Holding a surface where greasy side chains lie among charged ones is an awkward chemical problem: a binder has to cover the hydrocarbon without stranding a charge away from water. Here that surface is made of helices and loops on a (2Fe-2S) ferredoxin domain-containing protein from Sphingomonadaceae, and the binder is a nanobody. Every structure and binding outcome below is computed, and none is measured.

The target sequence: MAPQLKRVPSAWTGAVLVCGKCSKKLDGGFGKKGRAPLARMLRKIMGLKKGRKATLGVVETRCLGLCPRDAVAMIDGRAPGTWLVVPRGADVVELAARLEQERSGGAGPVDAS

The starting nanobody: QVQLQESGGGLVQAGGSLRLSCAASGTTSDYYFAGWYRQAPGKERELVAGIFRTGATYYADSVKGRFTISRDNAKNTVYLQMNSLKPEDTAVYYCAVGSGGSRGPHSGGEYWGQGTQVTVSS

In silico complex, binder last:
Amino acid sequence: MAPQLKRVPSAWTGAVLVCGKCSKKLDGGFGKKGRAPLARMLRKIMGLKKGRKATLGVVETRCLGLCPRDAVAMIDGRAPGTWLVVPRGADVVELAARLEQERSGGAGPVDAS
Amino acid sequence: QVQLQESGGGLVQAGGSLRLSCAASGTTSDYYFAGWYRQAPGKERELVAGIFRTGATYYADSVKGRFTISRDNAKNTVYLQMNSLKPEDTAVYYCAVGSGGSRGPHSGGEYWGQGTQVTVSS
């Protein structure tokens, strides 16, 4: 017998998980001066609202178990079968665009299949 | 419901220019991302240019310096200016936008136009 679950609406279309431990180790690493954490830069570039009203959830997680050198591990929850290793100083606009491209590569104009 | 209508495609000689338009109806809200994708026969669809709500833009390497994406929020329209066109740019071009759940918790997502053909002859 499944329990009754309270449901809370959100505007999220997906979740992006950013390793918090990696972010702490870099102590920033992104943005013009290299001082911004990856999750913060993603939210800024994409203009994401706070909380449930964001169109995409960007979440800093505990250690994901992939501990890359001088980089941040992240997962696009819309395509979780391939994890991403984002090196210090990567162009975050390009990263955000690649996430949209990978999401859309599996989606497209509505089709019966 | 959001509906997207692309226009501006057609046949053009190499070196020429085209301007694609993508008009959105059914909402006046800003989308967090709008993008132009293209798909040539036998190839996977690729993101050519994108623009985020913040104005940040992205271009695929194959089109940098030749294509410019822009948006007019008053007209709820996204444009792709394509200059110095090459035969390799021949494809169906699609507009897509990403938005949140505007009609309830499960209505958010990606919306696509039907596509406009761009053919660049040598």

Numbering runs sequentially along each chain and follows no antibody scheme. Each mutant carries replacements in the binder and is compared with the baseline, the best design up to that point.

Changing arginine 53 to lysine, in CDR2, leaves the predicted hold on the target as it was. Arg53 hydrogen-bonds to the backbone of the target's Gly47. Lysine gives up that bond and puts its positive charge near the target's Lys49. Since this costs nothing evident, the bond is probably dispensable. The starting design remains the baseline.

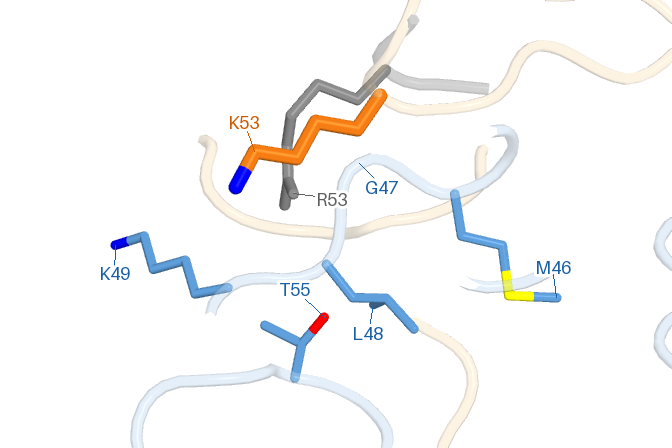
Arginine 53 to lysine near the target's Gly47 and Lys49, with the old side chain gray, the new one orange and target residues blue. Only one of the repeated predictions is pictured each time, with dashes for its possible hydrogen bonds; the text goes by what most predictions agree on, which may be fewer bonds.

Following phenylalanine 52 to methionine, also in CDR2, the target is expected to be bound far worse than by the baseline. The Phe52 ring rests on the target's Ile45, Met46, Ala96, Ala97 and Glu100, a mostly nonpolar patch. The mutant yields no trustworthy pose. Methionine is hydrophobic too, but its flexible chain may be a poor substitute for a broad, rigid ring.

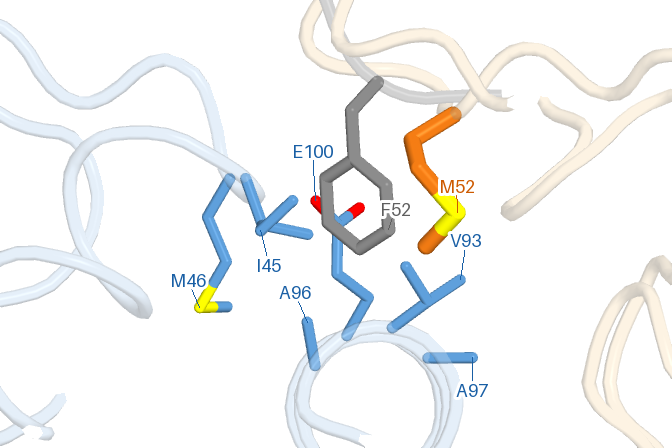
Phenylalanine 52 to methionine, with the target's Ile45, Met46, Ala96 and Ala97.

Predicted binding under glycine 101 to alanine, in CDR3, is preserved. The glycine only grazes the target's Ala11, and alanine finds no lasting partner. The binder's Glu110 also stops resting on the target's Ser104, to no apparent effect. The replacement is not kept.

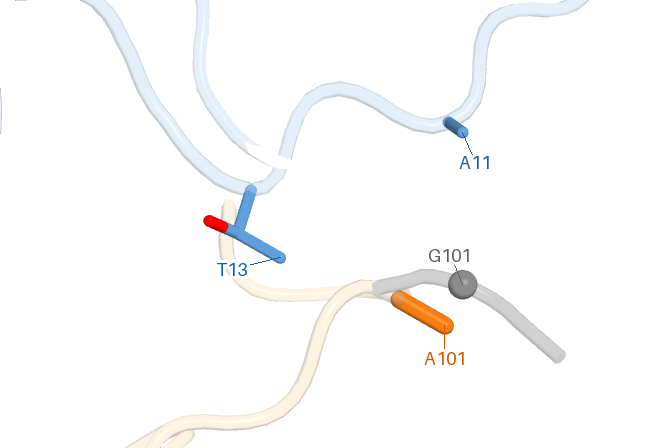
Glycine 101 to alanine, with the target's Ala11 and Thr13.

Together, tyrosine 58 to tryptophan in CDR2 and glutamate 110 to arginine in CDR3 leave the modelled hold far tighter. Trp58 lies on the target's Glu94 and Ala97, as tyrosine does, and adds a hydrogen bond to Glu94. The old Glu110 sits close to the target's Glu100, acid against acid. Arg110 instead forms a salt bridge with Glu100 and bonds to its backbone, although it comes near the target's positive Arg103.

Elsewhere, the binder's Tyr32 gains packing on the target's Leu48 and Leu56, and its Tyr37 bonds to the Glu100 backbone, while framework contacts with the target's Ala107 and Pro109 go. Both replacements make chemical sense, but this mutant cannot divide the credit between them. It becomes the baseline.

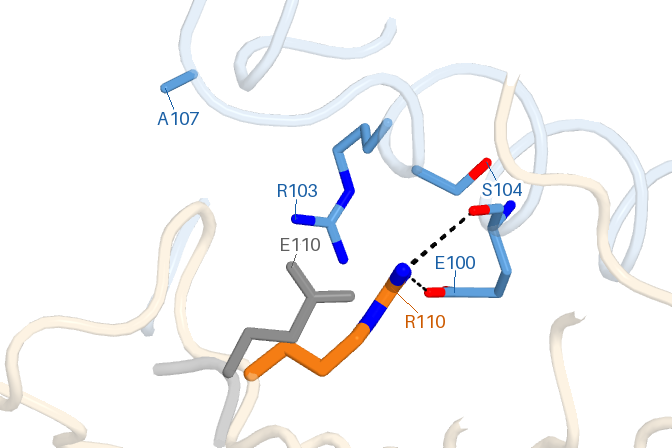
Glutamate 110 to arginine, with the target's Glu100, Arg103 and Ser104.

With glycine 100 to alanine, in CDR3, the target should be bound about as well as before, by the prediction. Either residue merely brushes the target's Ala11, Thr13 and Thr55, so the added methyl group seems to have little to do. Glycine stays.

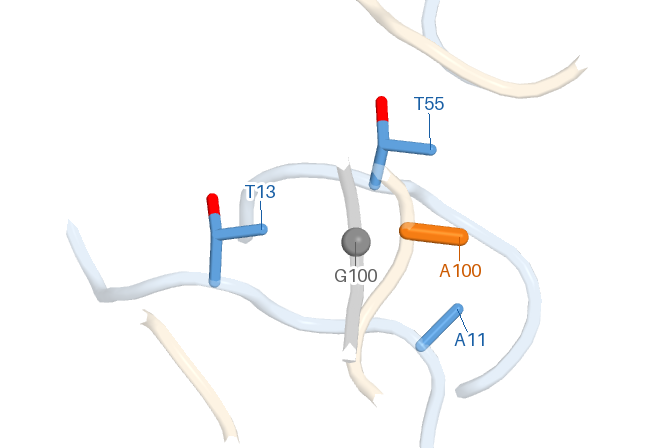
Glycine 100 to alanine, with the target's Ala11, Thr13 and Thr55.

Computed binding under phenylalanine 52 to tryptophan plus arginine 53 to isoleucine is severely impaired. In the baseline, Phe52 covers the target's Ile45, Met46 and Ala96, and Arg53 touches and bonds to its Gly47. The mutant cannot be placed reliably. The larger ring, the branched nonpolar neighbor or their combination could be responsible, and neither is kept.

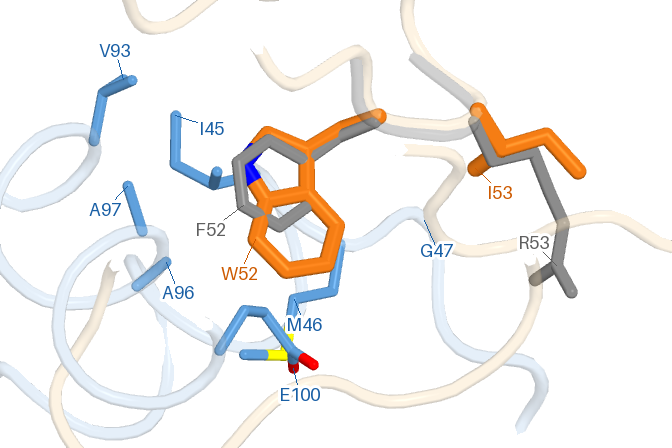
Phenylalanine 52 to tryptophan and arginine 53 to isoleucine, laid onto the earlier pose beside the target's Ile45, Met46 and Gly47.

Changing phenylalanine 33 to tyrosine, in CDR1, leaves the predicted hold far looser. Both rings lie against the target's Glu100, but the pose shifts. The binder's Tyr37, Phe52 and Trp58 pick up some packing, while its Tyr32 comes away from the target's Met46, Leu48 and Leu56. The added hydroxyl may not fit the original arrangement, and the new contacts apparently do not repay that loss.

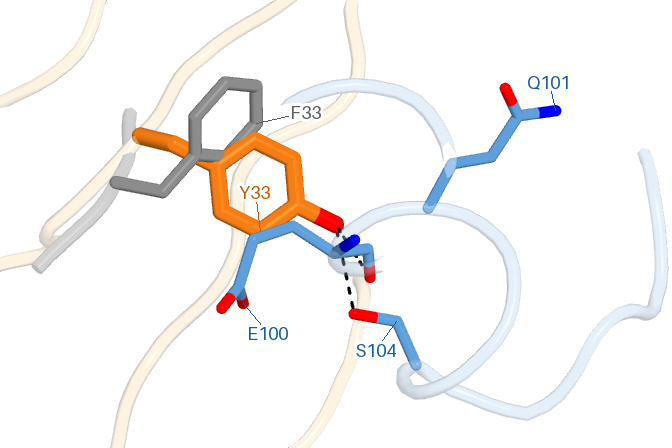
Phenylalanine 33 to tyrosine, with the target's Glu100, Gln101 and Ser104.

After phenylalanine 33 to glycine, the prediction has the target bound far worse than by the baseline. The ring that leans on the target's Glu100 is gone, and no credible pose emerges. Glycine probably leaves a gap and loosens the backbone. Taken with the tyrosine result, this suggests a space closely suited to phenylalanine.

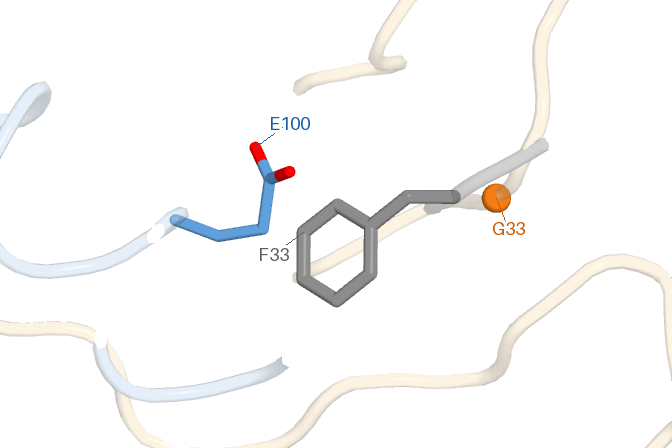
Phenylalanine 33 to glycine, laid onto the earlier pose beside the target's Glu100.

Modelled binding under tyrosine 32 to phenylalanine plus phenylalanine 33 to tyrosine is heavily impaired. Tyr32 normally packs against the target's Met46, Leu48, Leu56 and Glu100 and hydrogen-bonds to Arg78 and Glu100. Moving the hydroxyl to the next ring gives no dependable pose. Because Tyr33 alone is already very costly, this does not reveal what the Tyr32 hydroxyl is worth.

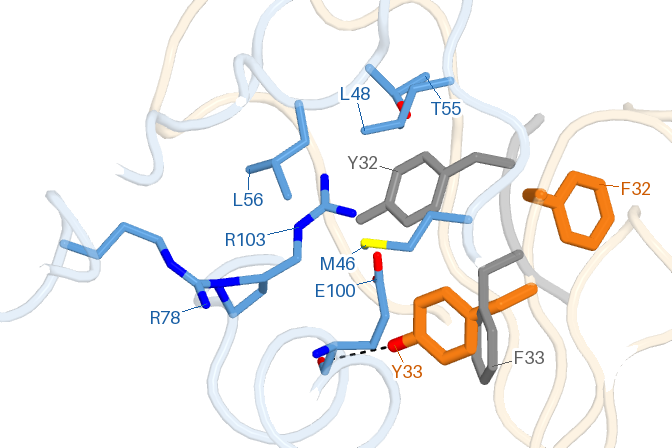
Tyrosine 32 to phenylalanine and phenylalanine 33 to tyrosine, with the target's Met46, Leu48, Leu56, Arg78 and Glu100.

Replacing arginine 110 with serine leaves the computed hold looser. Short and neutral, serine makes neither the salt bridge nor the backbone bond with the target's Glu100, and only skims its Arg103. The position therefore seems to contribute an attraction, beyond simply avoiding an acid.

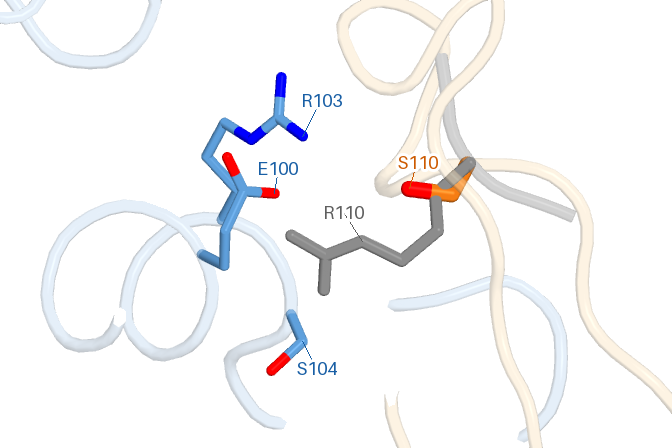
Arginine 110 to serine, with the target's Glu100 and Arg103.

Following arginine 110 to lysine, the target is expected to be bound as well as by the baseline. Lysine loses the backbone bond and approaches the target's Arg78, but it packs on Glu100 and keeps the salt bridge. The backbone of the binder's Leu47 also gains a bond to the target's Gln101. Set beside serine, this points to a long, positive side chain as the requirement. Arginine stays.

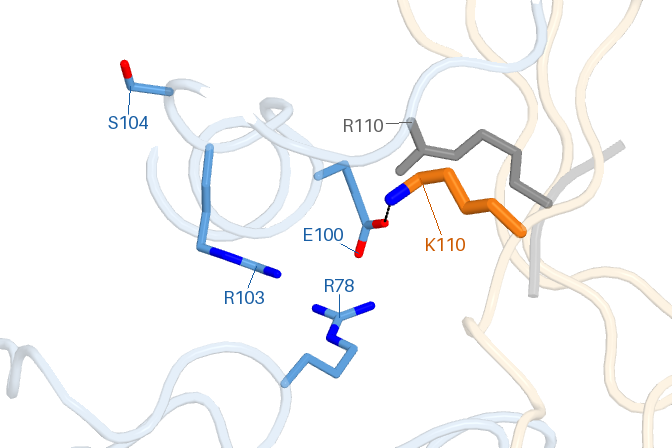
Arginine 110 to lysine, with the target's Arg78, Glu100 and Arg103.

Predicted binding under glycine 98 to arginine, in CDR3, is improved. Glycine has no steady contact, whereas arginine reaches the target's Glu100, forms a salt bridge and packs against both it and Arg78. The pose shifts, and the backbone of the binder's Leu47 bonds to the target's Gln101. The added pairing and packing presumably outweigh the like charge on Arg78. This mutant is the new baseline.

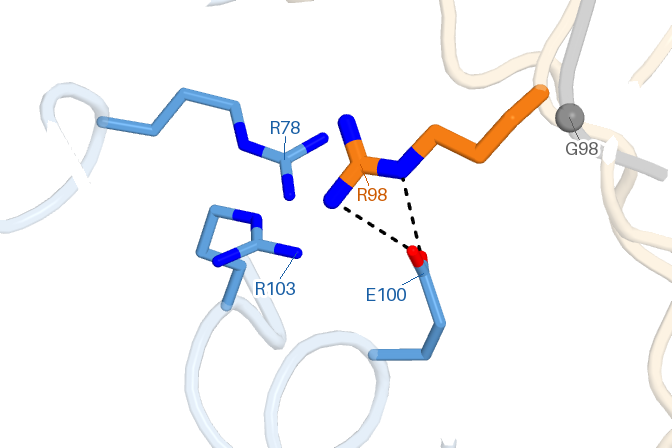
Glycine 98 to arginine, with the target's Arg78, Glu100 and Arg103.

Trimming threonine 54 to serine, in CDR2, leaves the modelled hold tighter. Both residues touch the target's Ile45 and hydrogen-bond to its backbone. What differs is that the binder's Ala56 now also rests on Ile45, so losing a methyl group may let the loop settle closer. Ser54 joins the baseline.

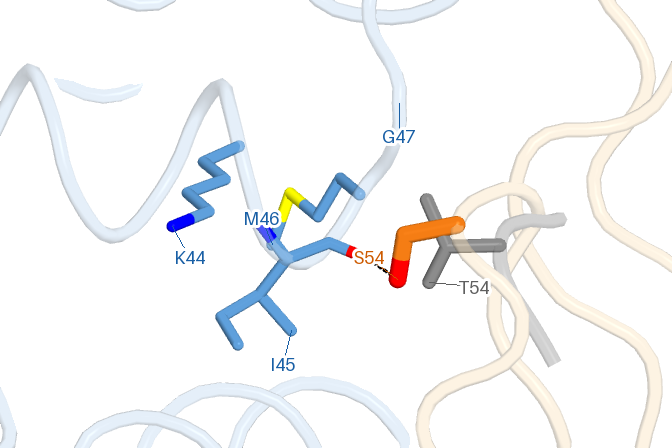
Threonine 54 to serine, with the target's Lys44, Ile45 and Met46.

Following glycine 100 to serine, the target is predicted to be bound as well as by the baseline. Serine turns a glancing touch into packing on the target's Ala11, while the binder's Arg45 loses a salt bridge with the target's Glu102. As with alanine, a small side chain here brings no net benefit, and glycine stays.

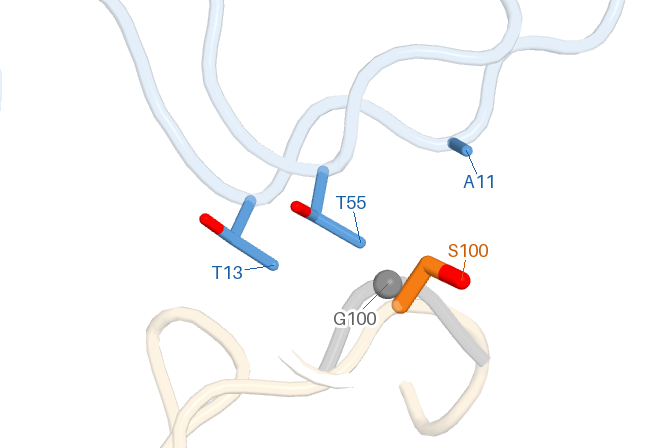
Glycine 100 to serine, with the target's Ala11, Thr13 and Thr55.

Computed binding under phenylalanine 52 to tryptophan alone is preserved. The larger ring keeps the target's Ile45, Met46 and Ala96 and extends to Ala97. In exchange, the binder's Tyr32 lets go of the target's Glu100, and its Ala56 leaves Ile45. This casts suspicion on Ile53 in the earlier double mutant, though the baseline has changed since then. Phe52 is retained.

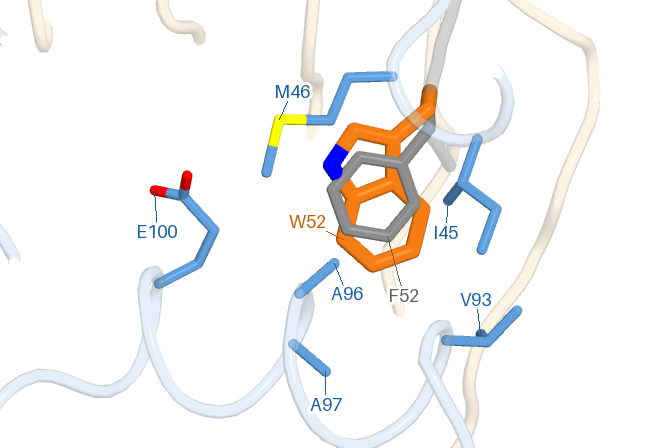
Phenylalanine 52 to tryptophan, with the target's Ile45, Met46, Ala96 and Ala97.

Changing tyrosine 32 to arginine leaves the predicted hold far looser. Arginine keeps packing on the target's Leu48, Thr55 and Leu56, bonds to Thr13 and the Thr55 backbone, and forms a salt bridge with Glu100. However, it gives up Met46 and the bond to Arg78. The binder's Arg98 also stops packing on Glu100, and its Arg45 leaves the target's Glu102. Another cation may crowd an acid that already has partners, at a partly greasy spot better suited to a ring.

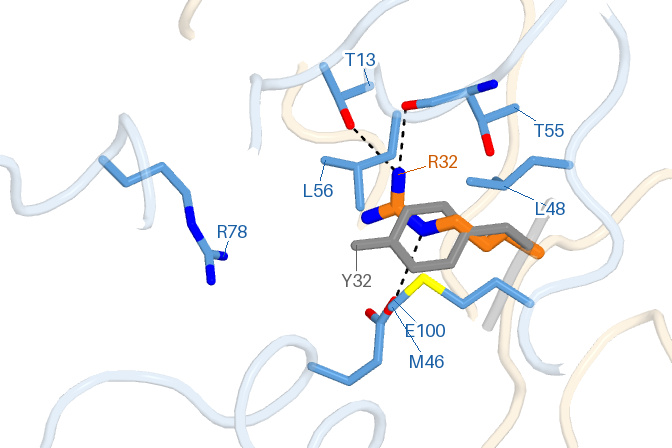
Tyrosine 32 to arginine, with the target's Thr13, Met46, Leu48, Arg78 and Glu100.

With threonine 57 to isoleucine, in CDR2, the target is expected to be bound about as well as by the baseline. Both side chains make only passing contact with the target's Val93, so the extra hydrocarbon likely has nothing to cover. Threonine stays.

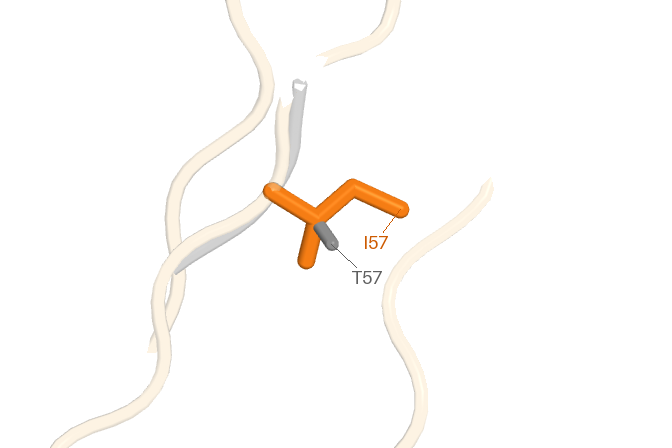
Threonine 57 to isoleucine, with no target residue close enough to be drawn.

Modelled binding under tryptophan 58 to leucine is greatly impaired. Leucine still touches the target's Ala97 but loses both packing and hydrogen bonding with Glu94, and the binder's Leu47 stops packing on the target's Gln101. Hydrophobicity alone seems insufficient: tryptophan also offers a wide face and a ring NH that can donate to an acid.

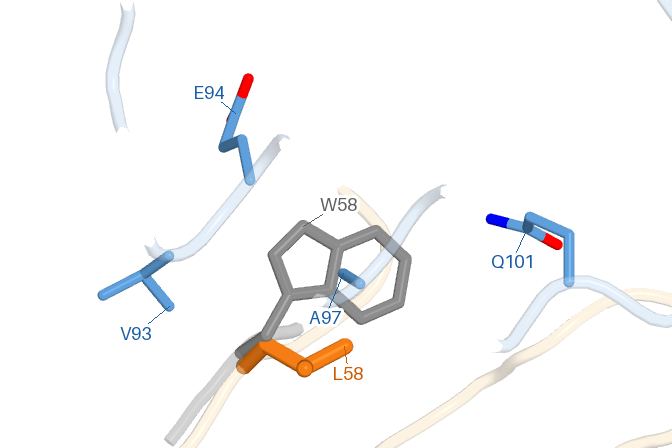
Tryptophan 58 to leucine, with the target's Glu94, Ala97 and Gln101.

The best design overall carries threonine 54 to serine, tyrosine 58 to tryptophan, glycine 98 to arginine and glutamate 110 to arginine. Its interface is modelled with confidence, and it is predicted to bind far better than the starting nanobody.

The final sequence: QVQLQESGGGLVQAGGSLRLSCAASGTTSDYYFAGWYRQAPGKERELVAGIFRSGATWYADSVKGRFTISRDNAKNTVYLQMNSLKPEDTAVYYCAVRSGGSRGPHSGGRYWGQGTQVTVSS

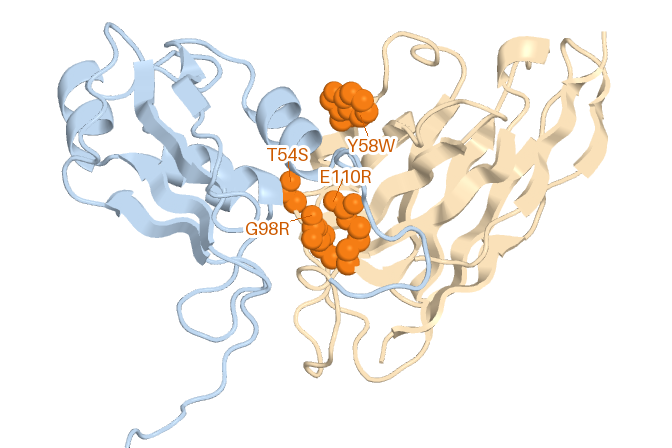
The whole final complex, with the target pale blue, the binder pale orange and the side chains that differ from the start as orange spheres.

The predictions favor a binder that surrounds the target's Glu100 with positive charge and aromatic rings. That means arginine at binder position 98, arginine or lysine at 110, phenylalanine at 33, and tyrosine at 32, where it also covers the target's Met46, Leu48 and Leu56. The target's Ile45, Met46 and Ala96 suit an aromatic ring at binder position 52, with a small hydroxyl side chain at 54 bonding to the Ile45 backbone. Its Glu94 and Ala97 suit tryptophan at 58. Binder positions 57, 100 and 101 tolerate the modest replacements tried but gain nothing.

The same predictions argue against an acid or a short neutral residue at 110, trading the rings at 32, 52 or 58 for flexible chains, enlarging or removing the ring at 33, and pairing Trp52 with Ile53. They favor a new salt bridge where it adds to the aromatic packing, and disfavor one that displaces it.